The starting design was a nanobody modelled against a polyhydroxyalkanoic acid system protein from Pseudomonadales, with CDR2 lying on a helical patch and CDR3 reaching toward a neighbouring strand and loop.

Target sequence: MSSIRIEREHSLGLEAARGKAEAIAARLASDFGVSSQWAGDDLELSHSAANGRIQVEEDRVRIELKLGLMLAAMKAPIQAKIERSLEKALGQA

Starting nanobody: QVQLVESGGGLVQAGGSLRLSCAASGSILSLSNSGWYRQAPGKQRELVAAIAPGGIIGYADSVKGRFTLSRDNAKNTVYLQMNSLKPEDTAVYYCNVDDGRQYWGQGTQVTVSS

Predicted complex (target, then binder):
């Protein structure tokens, strides 16, 4: 089982960070077909070959994504895209 | 219903090439993860190559450098170019499309003789 776990601190506050999480999820949808739905401050990520969440807090964002076989073969580029998206979204605070 | 039609399998000598095609009904491939799995007799089905909606491609280590996956969204078709084939590549190759539900082709036999 391949998994991606990334955590980044930020100073955006909860509402702005939730907006950034939505942008990250939209990119995952367009690039990898992953859908998302809010459950509280967790943006749940789902796909038949992946599941996980983006957890949003006042001062940090955590991303966890478990990859099934099809997407595990793409783990490195998936992780790189998530890290780049986080740096862009959170580094501008 | 999505239907997948595979073609291009056959018998080839080691070192040879084959190109597999998988035509999908409808315009599903541009929004789906798709690719190829294979299953040899007595073994578990394994991923060969996959392409994401955004165009990122992944390969199994055993085929990297020899196989090339491509997608033609206008023809709704995924291709697997298989070069430098080895007897170990002998298997039934299955097309797979995943748009949240999994769709499978009937399989096409690839046999590589020494």
């Amino acid at each position: 089982m391949s998994s991606i776990r990334i955590e980044r601190e930020h100073s955006l506050g909860l509402e702005a960070a939730r907006g950034k999480a939505e942008a990250i999820a939209a990119r995952l949808a367009s690039d990898f077909g992953v859908s998302s739905q809010w459950a509280g401050d967790d943006l749940e990520l789902s796909h038949s070959a992946a599941n996980g969440r983006i957890q949003v807090e006042e001062d940090r964002v955590r991303i966890e994504l478990k990859l099934g076989l099809m997407l595990a073969a793409m783990k490195a580029p998936i992780q790189a895209k998530i890290e780049r998206s986080l740096e862009k979204a959170l580094g501008q605070a | 219903q999505v239907q997948l039609v595979e073609s291009g399998g056959g018998l080839v000598q080691a070192g040879g090439s084959l190109r597999l095609s998988c035509a999908a009904s409808g315009s599903i491939l541009s929004l789906s993860n798709s690719g190829w799995y294979r299953q040899a007799p007595g073994k578990q089905r394994e991923l060969v190559a996959a392409i994401a909606p955004g165009g990122i491609i992944g390969y199994a280590d055993s085929v990297k450098g020899r196989f090339t996956l491509s997608r033609d969204n206008a023809k709704n078709t995924v291709y697997l170019q298989m070069n430098s084939l080895k007897p170990e590549d002998t298997a039934v190759y299955y097309c797979n499309v995943d748009d949240g539900r999994q769709y499978w082709g009937q399989g096409t036999q690839v046999t590589v003789s020494s």

Numbering is sequential along each chain, not by an antibody scheme. All structures and binding changes here were computed, and none was checked by measurement.

The target's Met70 was surrounded by the binder's Asn33, Leu47, Ala50 and Asn96. In CDR2, Ala52, Pro53 and Ile56 together covered the target's Asp31, Phe32, Met74, Pro77 and Lys81. The binder's Asn33 also hydrogen-bonded to the target's His47 and Phe32 backbone. Each mutant was built on the best design so far, which I'll call the template.

The first mutant combined A50W and I51L in CDR2. Ala50 had rested against the target's Met70, while Ile51 only grazed Met74. Introduced into the binder, the pair gave a severely compromised predicted affinity. No reliable pose emerged. Tryptophan may have been too bulky beside Met70, although the two swaps were not separated.

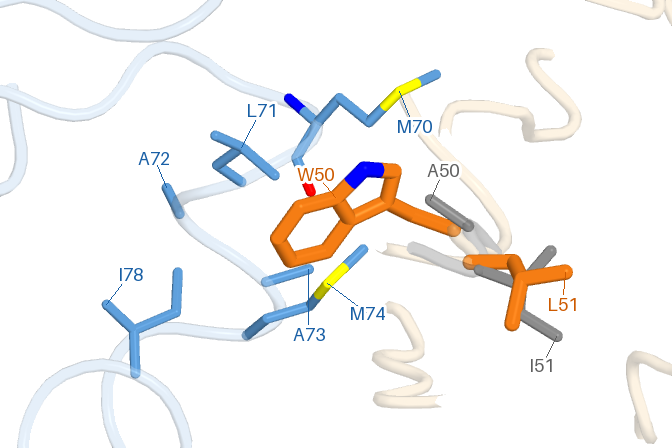
A50W and I51L, laid onto the earlier pose near the target's Met70 and Met74, with old side chains gray, new ones orange and target residues blue. These views use one predicted model apiece and draw its polar contacts as dashes; the description keeps to bonds found in a majority of the models.

D98A and G100N changed CDR3, where Asp98 had hydrogen-bonded to the target's Ser48 and Gly100 had hardly reached it. For predicted binding, the pair was beneficial, and it became the template. The Ala98 backbone now bonded to the target's His47, the binder's Asp99 backbone bonded to Ser48, and Asn100 brushed the target's Ser35 and Ser46 through Ser48. Removing the carboxylate may have let the loop settle and use its main chain, but neither swap can claim sole credit.

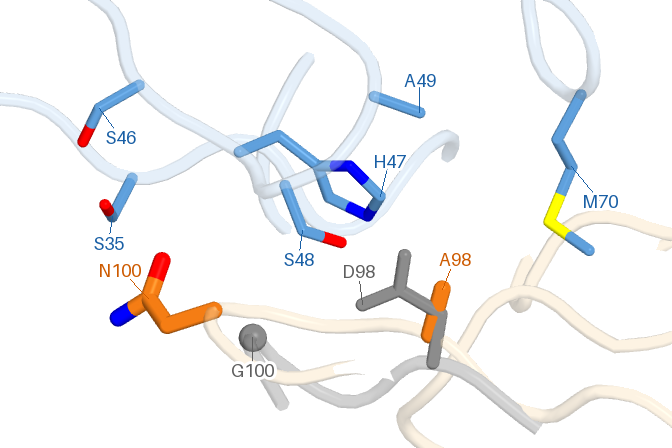
D98A and G100N beside the target's Ser35, Ser46, His47 and Ser48.

Next came G35S, N96Q and D99W. The binder's Gly35 had skimmed the target's Met70, Asn96 had packed against it, and Asp99 had held Ser48 through its backbone. This mutant was predicted to be a far worse binder than the template. Trp99 found no stable partner, Gln96 scarcely met Met70, and the bond from Ala98 to His47 disappeared. The binder's Leu47 picked up the target's Leu69 while Pro53 left Asp31, suggesting that the whole nanobody had shifted.

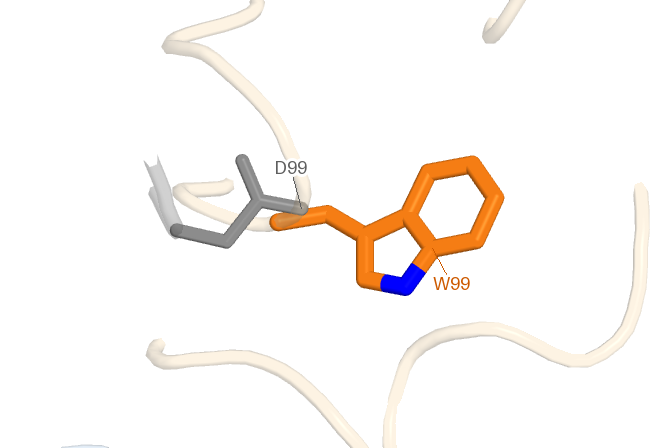
D99W, with the old binder laid onto the new pose and no target residue near enough to draw.

N100Q lengthened a CDR3 side chain that had only brushed the target's strands. Taken alone, this swap was expected to tighten binding, and it was carried forward. Gln100 hydrogen-bonded to the target's Ser35 and Ser46, including the Ser46 backbone. Glutamine has asparagine's amide on an arm one carbon longer, which probably supplied the missing reach.

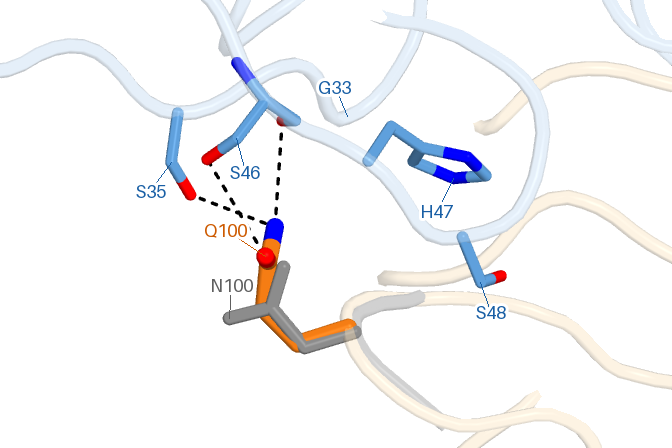
N100Q facing the target's Ser35, Ser46 and His47.

Q100T and R101T replaced that glutamine and an arginine in slight contact with the target's Ser48. Carrying both, the binder was impaired in predicted binding. Thr100 merely grazed the target's Ser35 and Ser48, and Thr101 stayed peripheral. Threonine is polar but short, so lost reach at position 100 is the likelier explanation.

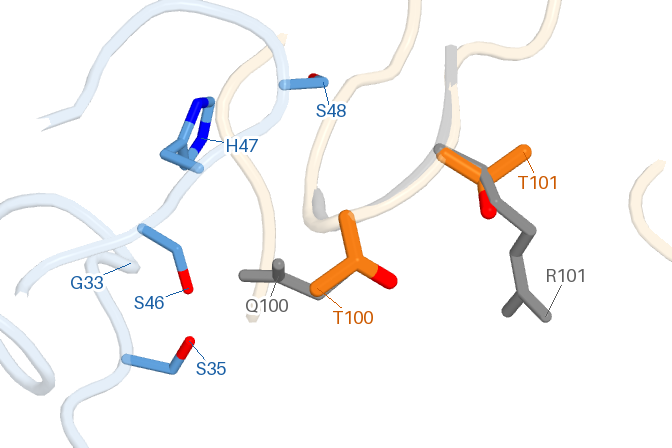
Q100T and R101T near the target's Ser35, Ser46 and Ser48.

G35S, A50G and D99E altered two binder residues by the target's Met70, along with the aspartate whose backbone bonded to Ser48. Together they gave a much weaker predicted affinity. The model could not place this mutant convincingly. Losing the Ala50 methyl could have loosened the packing around Met70, but any of the swaps might be responsible.

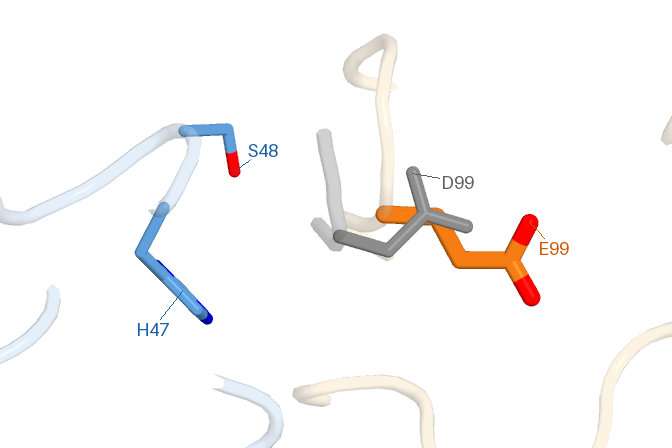
D99E next to the target's His47 and Ser48.

S34T and A52V each enlarged a small residue. Ser34 in CDR1 had lightly touched the target's Met70, and Ala52 had sat against Phe32 and Met74. For predicted binding, the pair was essentially inconsequential, and the template stayed. Both positions kept their partners. The binder's Asn33 moved its packing from Met70 to His47, Ala98 gained Met70, and Gln100 lost a bond to Ser46, so gains and losses may have cancelled.

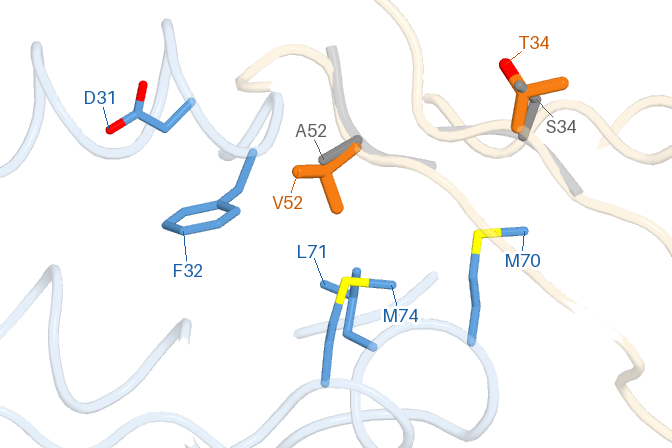
A52V and S34T by the target's Phe32, Met70 and Met74.

A52L and G54E changed the alanine against the target's Phe32 and Met74, and the glycine that shared a backbone hydrogen bond with Asp31. The mutant was modelled as a much poorer binder than the template. It had no dependable pose. Leucine might have crowded the patch, and glutamate would have brought a negative charge close to Asp31.

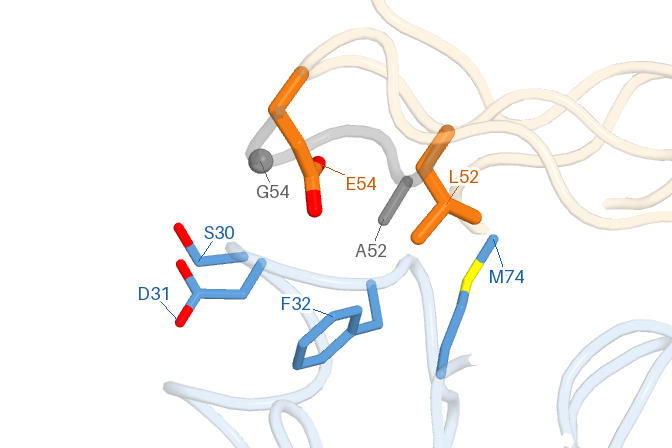
A52L and G54E near the target's Asp31, Phe32 and Met74.

A52V was then tried by itself, again replacing the alanine against the target's Phe32 and Met74. Taken alone, it was predicted to bind far less tightly than the template. Val52 still packed on the same residues, so the contacts don't explain the drop. The earlier pairing suggests that valine's effect depended on having threonine at binder position 34.

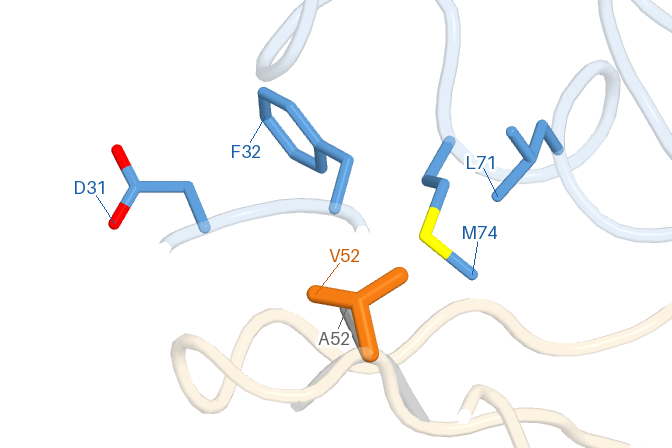
A52V against the target's Phe32 and Met74.

D99F put an aromatic ring on the CDR3 residue whose backbone held the target's Ser48. Carrying it, the binder was weaker in the prediction. Phe99 retained those backbone bonds, but neighbouring Gln100 lost a bond to the target's Ser46. The ring gained no packing and may have disturbed the loop.

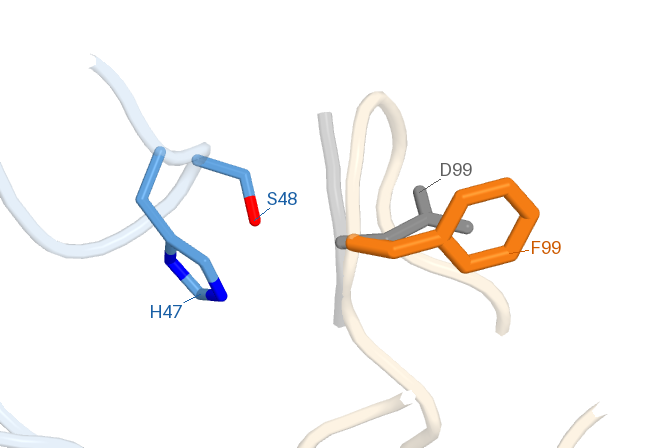
D99F beside the target's His47 and Ser48.

S34W, I56P and Q100F spanned all three CDRs. Ser34 had skirted the target's Met70, Ile56 had covered Phe32, Met74 and Pro77, and Gln100 had bonded to Ser35 and Ser46. The combination lowered predicted affinity. Trp34 added little, Pro56 lost Met74, and Phe100 had no amide to offer the serines. Ala98 gained Met70 but gave up its His47 bond, and Ala50 slipped off Met70. Several of these losses probably contributed.

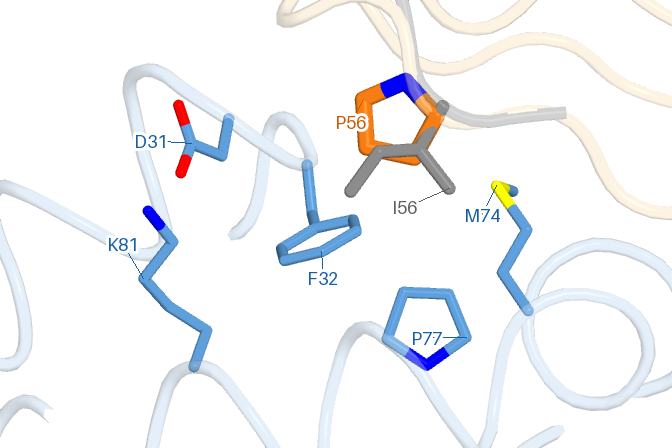
I56P over the target's Phe32, Met74 and Pro77.

G54A added a methyl to the CDR2 glycine bonded to the backbone of the target's Asp31. For computed binding, it made little difference and was not kept. Ala54 preserved the bond and also packed against Asp31. There was evidently room for the methyl, but little to gain in this template.

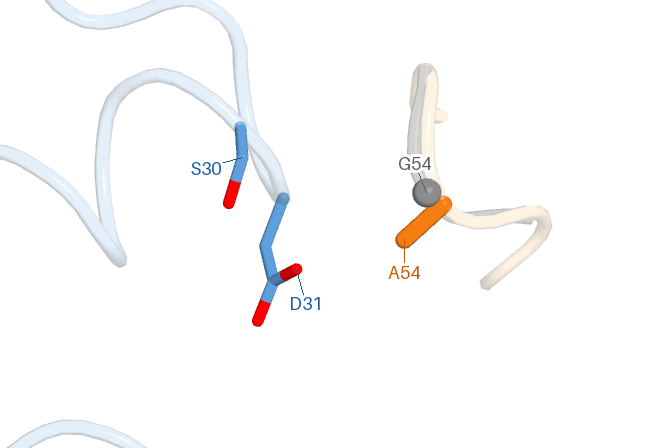
G54A next to the target's Ser30 and Asp31.

A52I and D99G changed the alanine on the target's Phe32 and Met74, and the aspartate at Ser48. This mutant was expected to be a far worse binder than the template. No trustworthy pose was found. Isoleucine may have overfilled the space, while glycine may have made CDR3 too flexible.

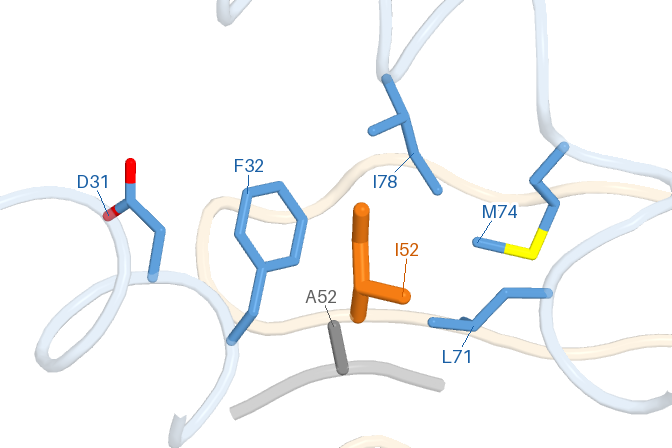
A52I among the target's Phe32, Leu71 and Met74.

In I56L, N96L and R101E, the old residues had respectively covered the target's Phe32, Met74 and Pro77, packed on Met70, and grazed Ser48. Together, the swaps were predicted to loosen binding greatly. All three positions kept their partners, while Ala98 gained Met70 and Ala50 lost it. That small rearrangement does not readily explain so large a fall.

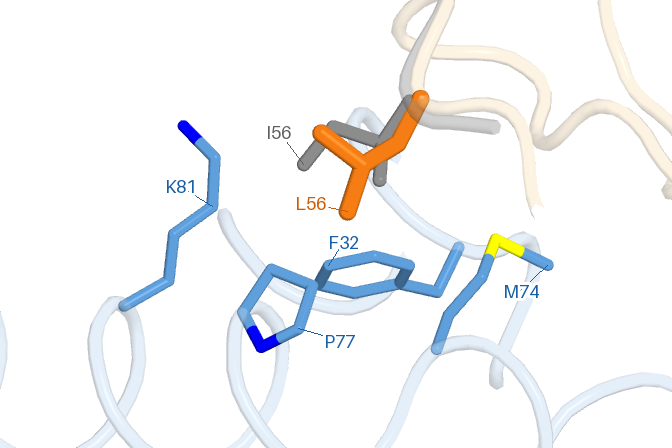
I56L facing the target's Phe32, Met74, Pro77 and Lys81.

S34T, A52V and G54A were then combined, at positions that had met the target's Met70, its Phe32 and Met74, and its Asp31 backbone, respectively. Carrying all three, the binder improved in predicted binding and became the template. Val52 held Phe32 and Met74, and Ala54 packed on Asp31 while keeping the backbone bond. Asn33 again shifted toward His47 and Ala98 gained Met70, but this time Gln100 lost no bond. Since both G54A and the other pair had been neutral, the gain seems to have come from small adjustments fitting together.

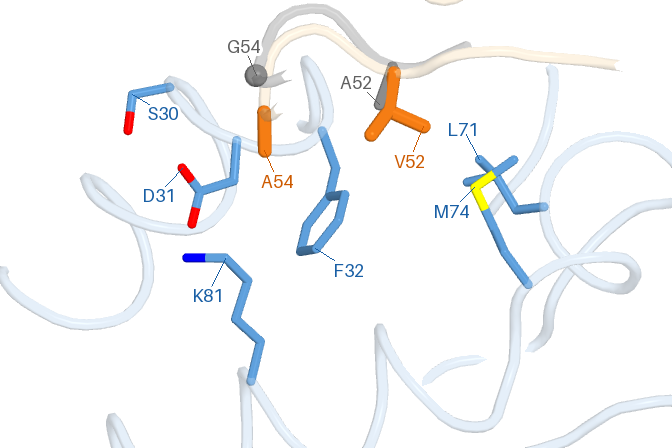
A52V and G54A against the target's Asp31, Phe32 and Met74.

N96D turned a CDR3 amide lying on the target's Met70 into a carboxylate. The swap gave a compromised predicted affinity. Asp96 still packed on Met70. With shape nearly unchanged, the likely cost was placing a charge against a hydrophobic side chain, where it would be poorly solvated.

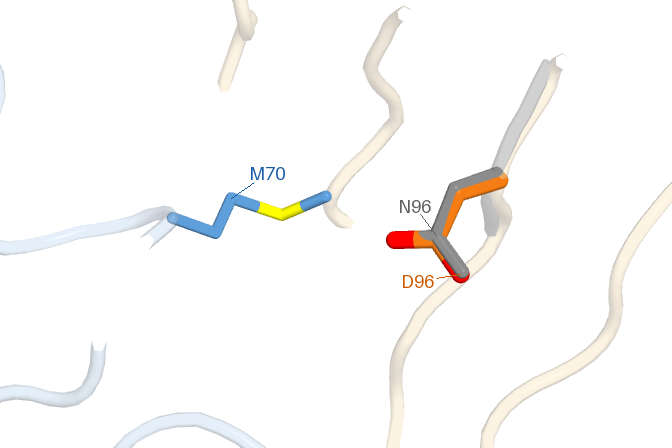
N96D beside the target's Met70.

T34A and V52Y replaced the threonine at the edge of the target's Met70 and the valine on Phe32 and Met74. For predicted binding, the pair was very harmful. The pose became too uncertain to interpret. Tyrosine was probably too large, and the threonine that had seemed to help accommodate valine was gone too.

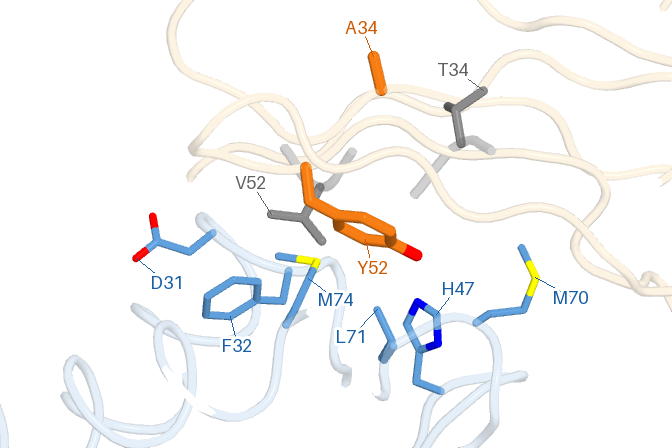
V52Y and T34A near the target's Phe32, Met70 and Met74.

D99P constrained a CDR3 residue whose backbone now bonded to both His47 and Ser48 of the target. The mutant was predicted to be about as good a binder as the template, which was retained. Proline lacks a backbone NH, and Pro99 kept only the His47 bond. Ala98 left Met70, but the binder's Tyr37 reached it, and Gln100 gained a bond to the target's Gly33 backbone plus packing on His47. These new contacts may have offset the losses.

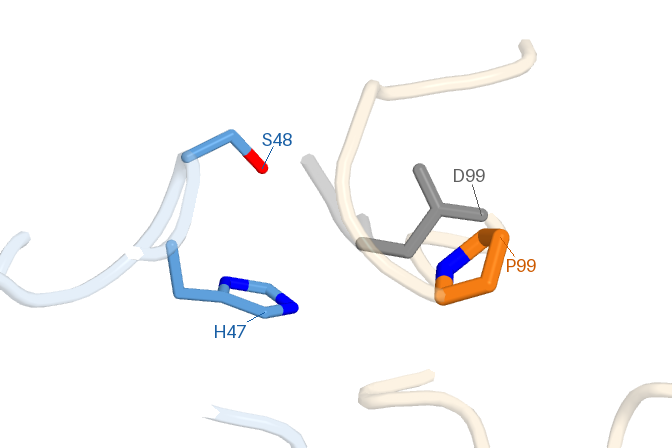
D99P by the target's His47 and Ser48.

The best design overall carried S34T, A52V, G54A, D98A and G100Q, the last reached by way of asparagine. It had a confidently modelled interface and was predicted to bind far better than the start.

Final nanobody: QVQLVESGGGLVQAGGSLRLSCAASGSILSLSNTGWYRQAPGKQRELVAAIVPAGIIGYADSVKGRFTLSRDNAKNTVYLQMNSLKPEDTAVYYCNVADQRQYWGQGTQVTVSS

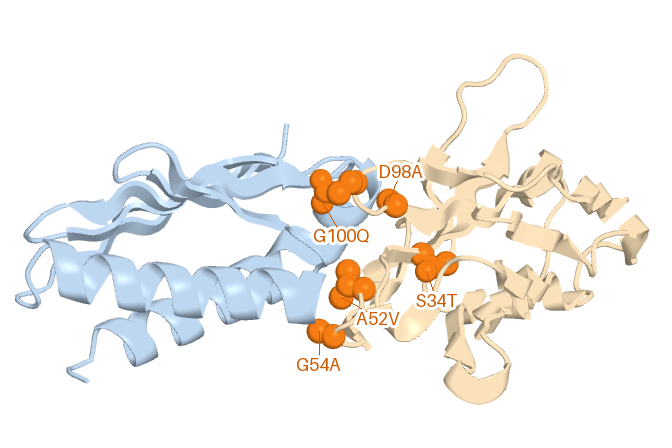
The final complex, with the target pale blue, the binder pale orange and side chains that differ from the start as orange spheres.

On the target's helices, the predictions favor close packing by modest, uncharged side chains. Around Met70, that meant the binder's Leu47, Ala50, Asn96 and Ala98. Across Asp31, Phe32, Met74, Pro77 and Lys81, it meant Val52, Pro53, Ala54 and Ile56. Val52 was an improvement only alongside Thr34 and Ala54, so the three are best treated as a set.

On the polar side, the predictions favor Asn33 bonding to the target's His47 and Phe32 backbone, the main chain of binder positions 98 and 99 meeting His47 and Ser48, and a glutamine at 100 long enough to reach Ser35 and Ser46. Position 99 also accepted proline. They disfavor aspartate at 96, phenylalanine at 99 and valine at 52 without its partners. Bulky residues at 50 or 52, and threonine or phenylalanine at 100, also look worth avoiding, although those were tested only alongside other swaps.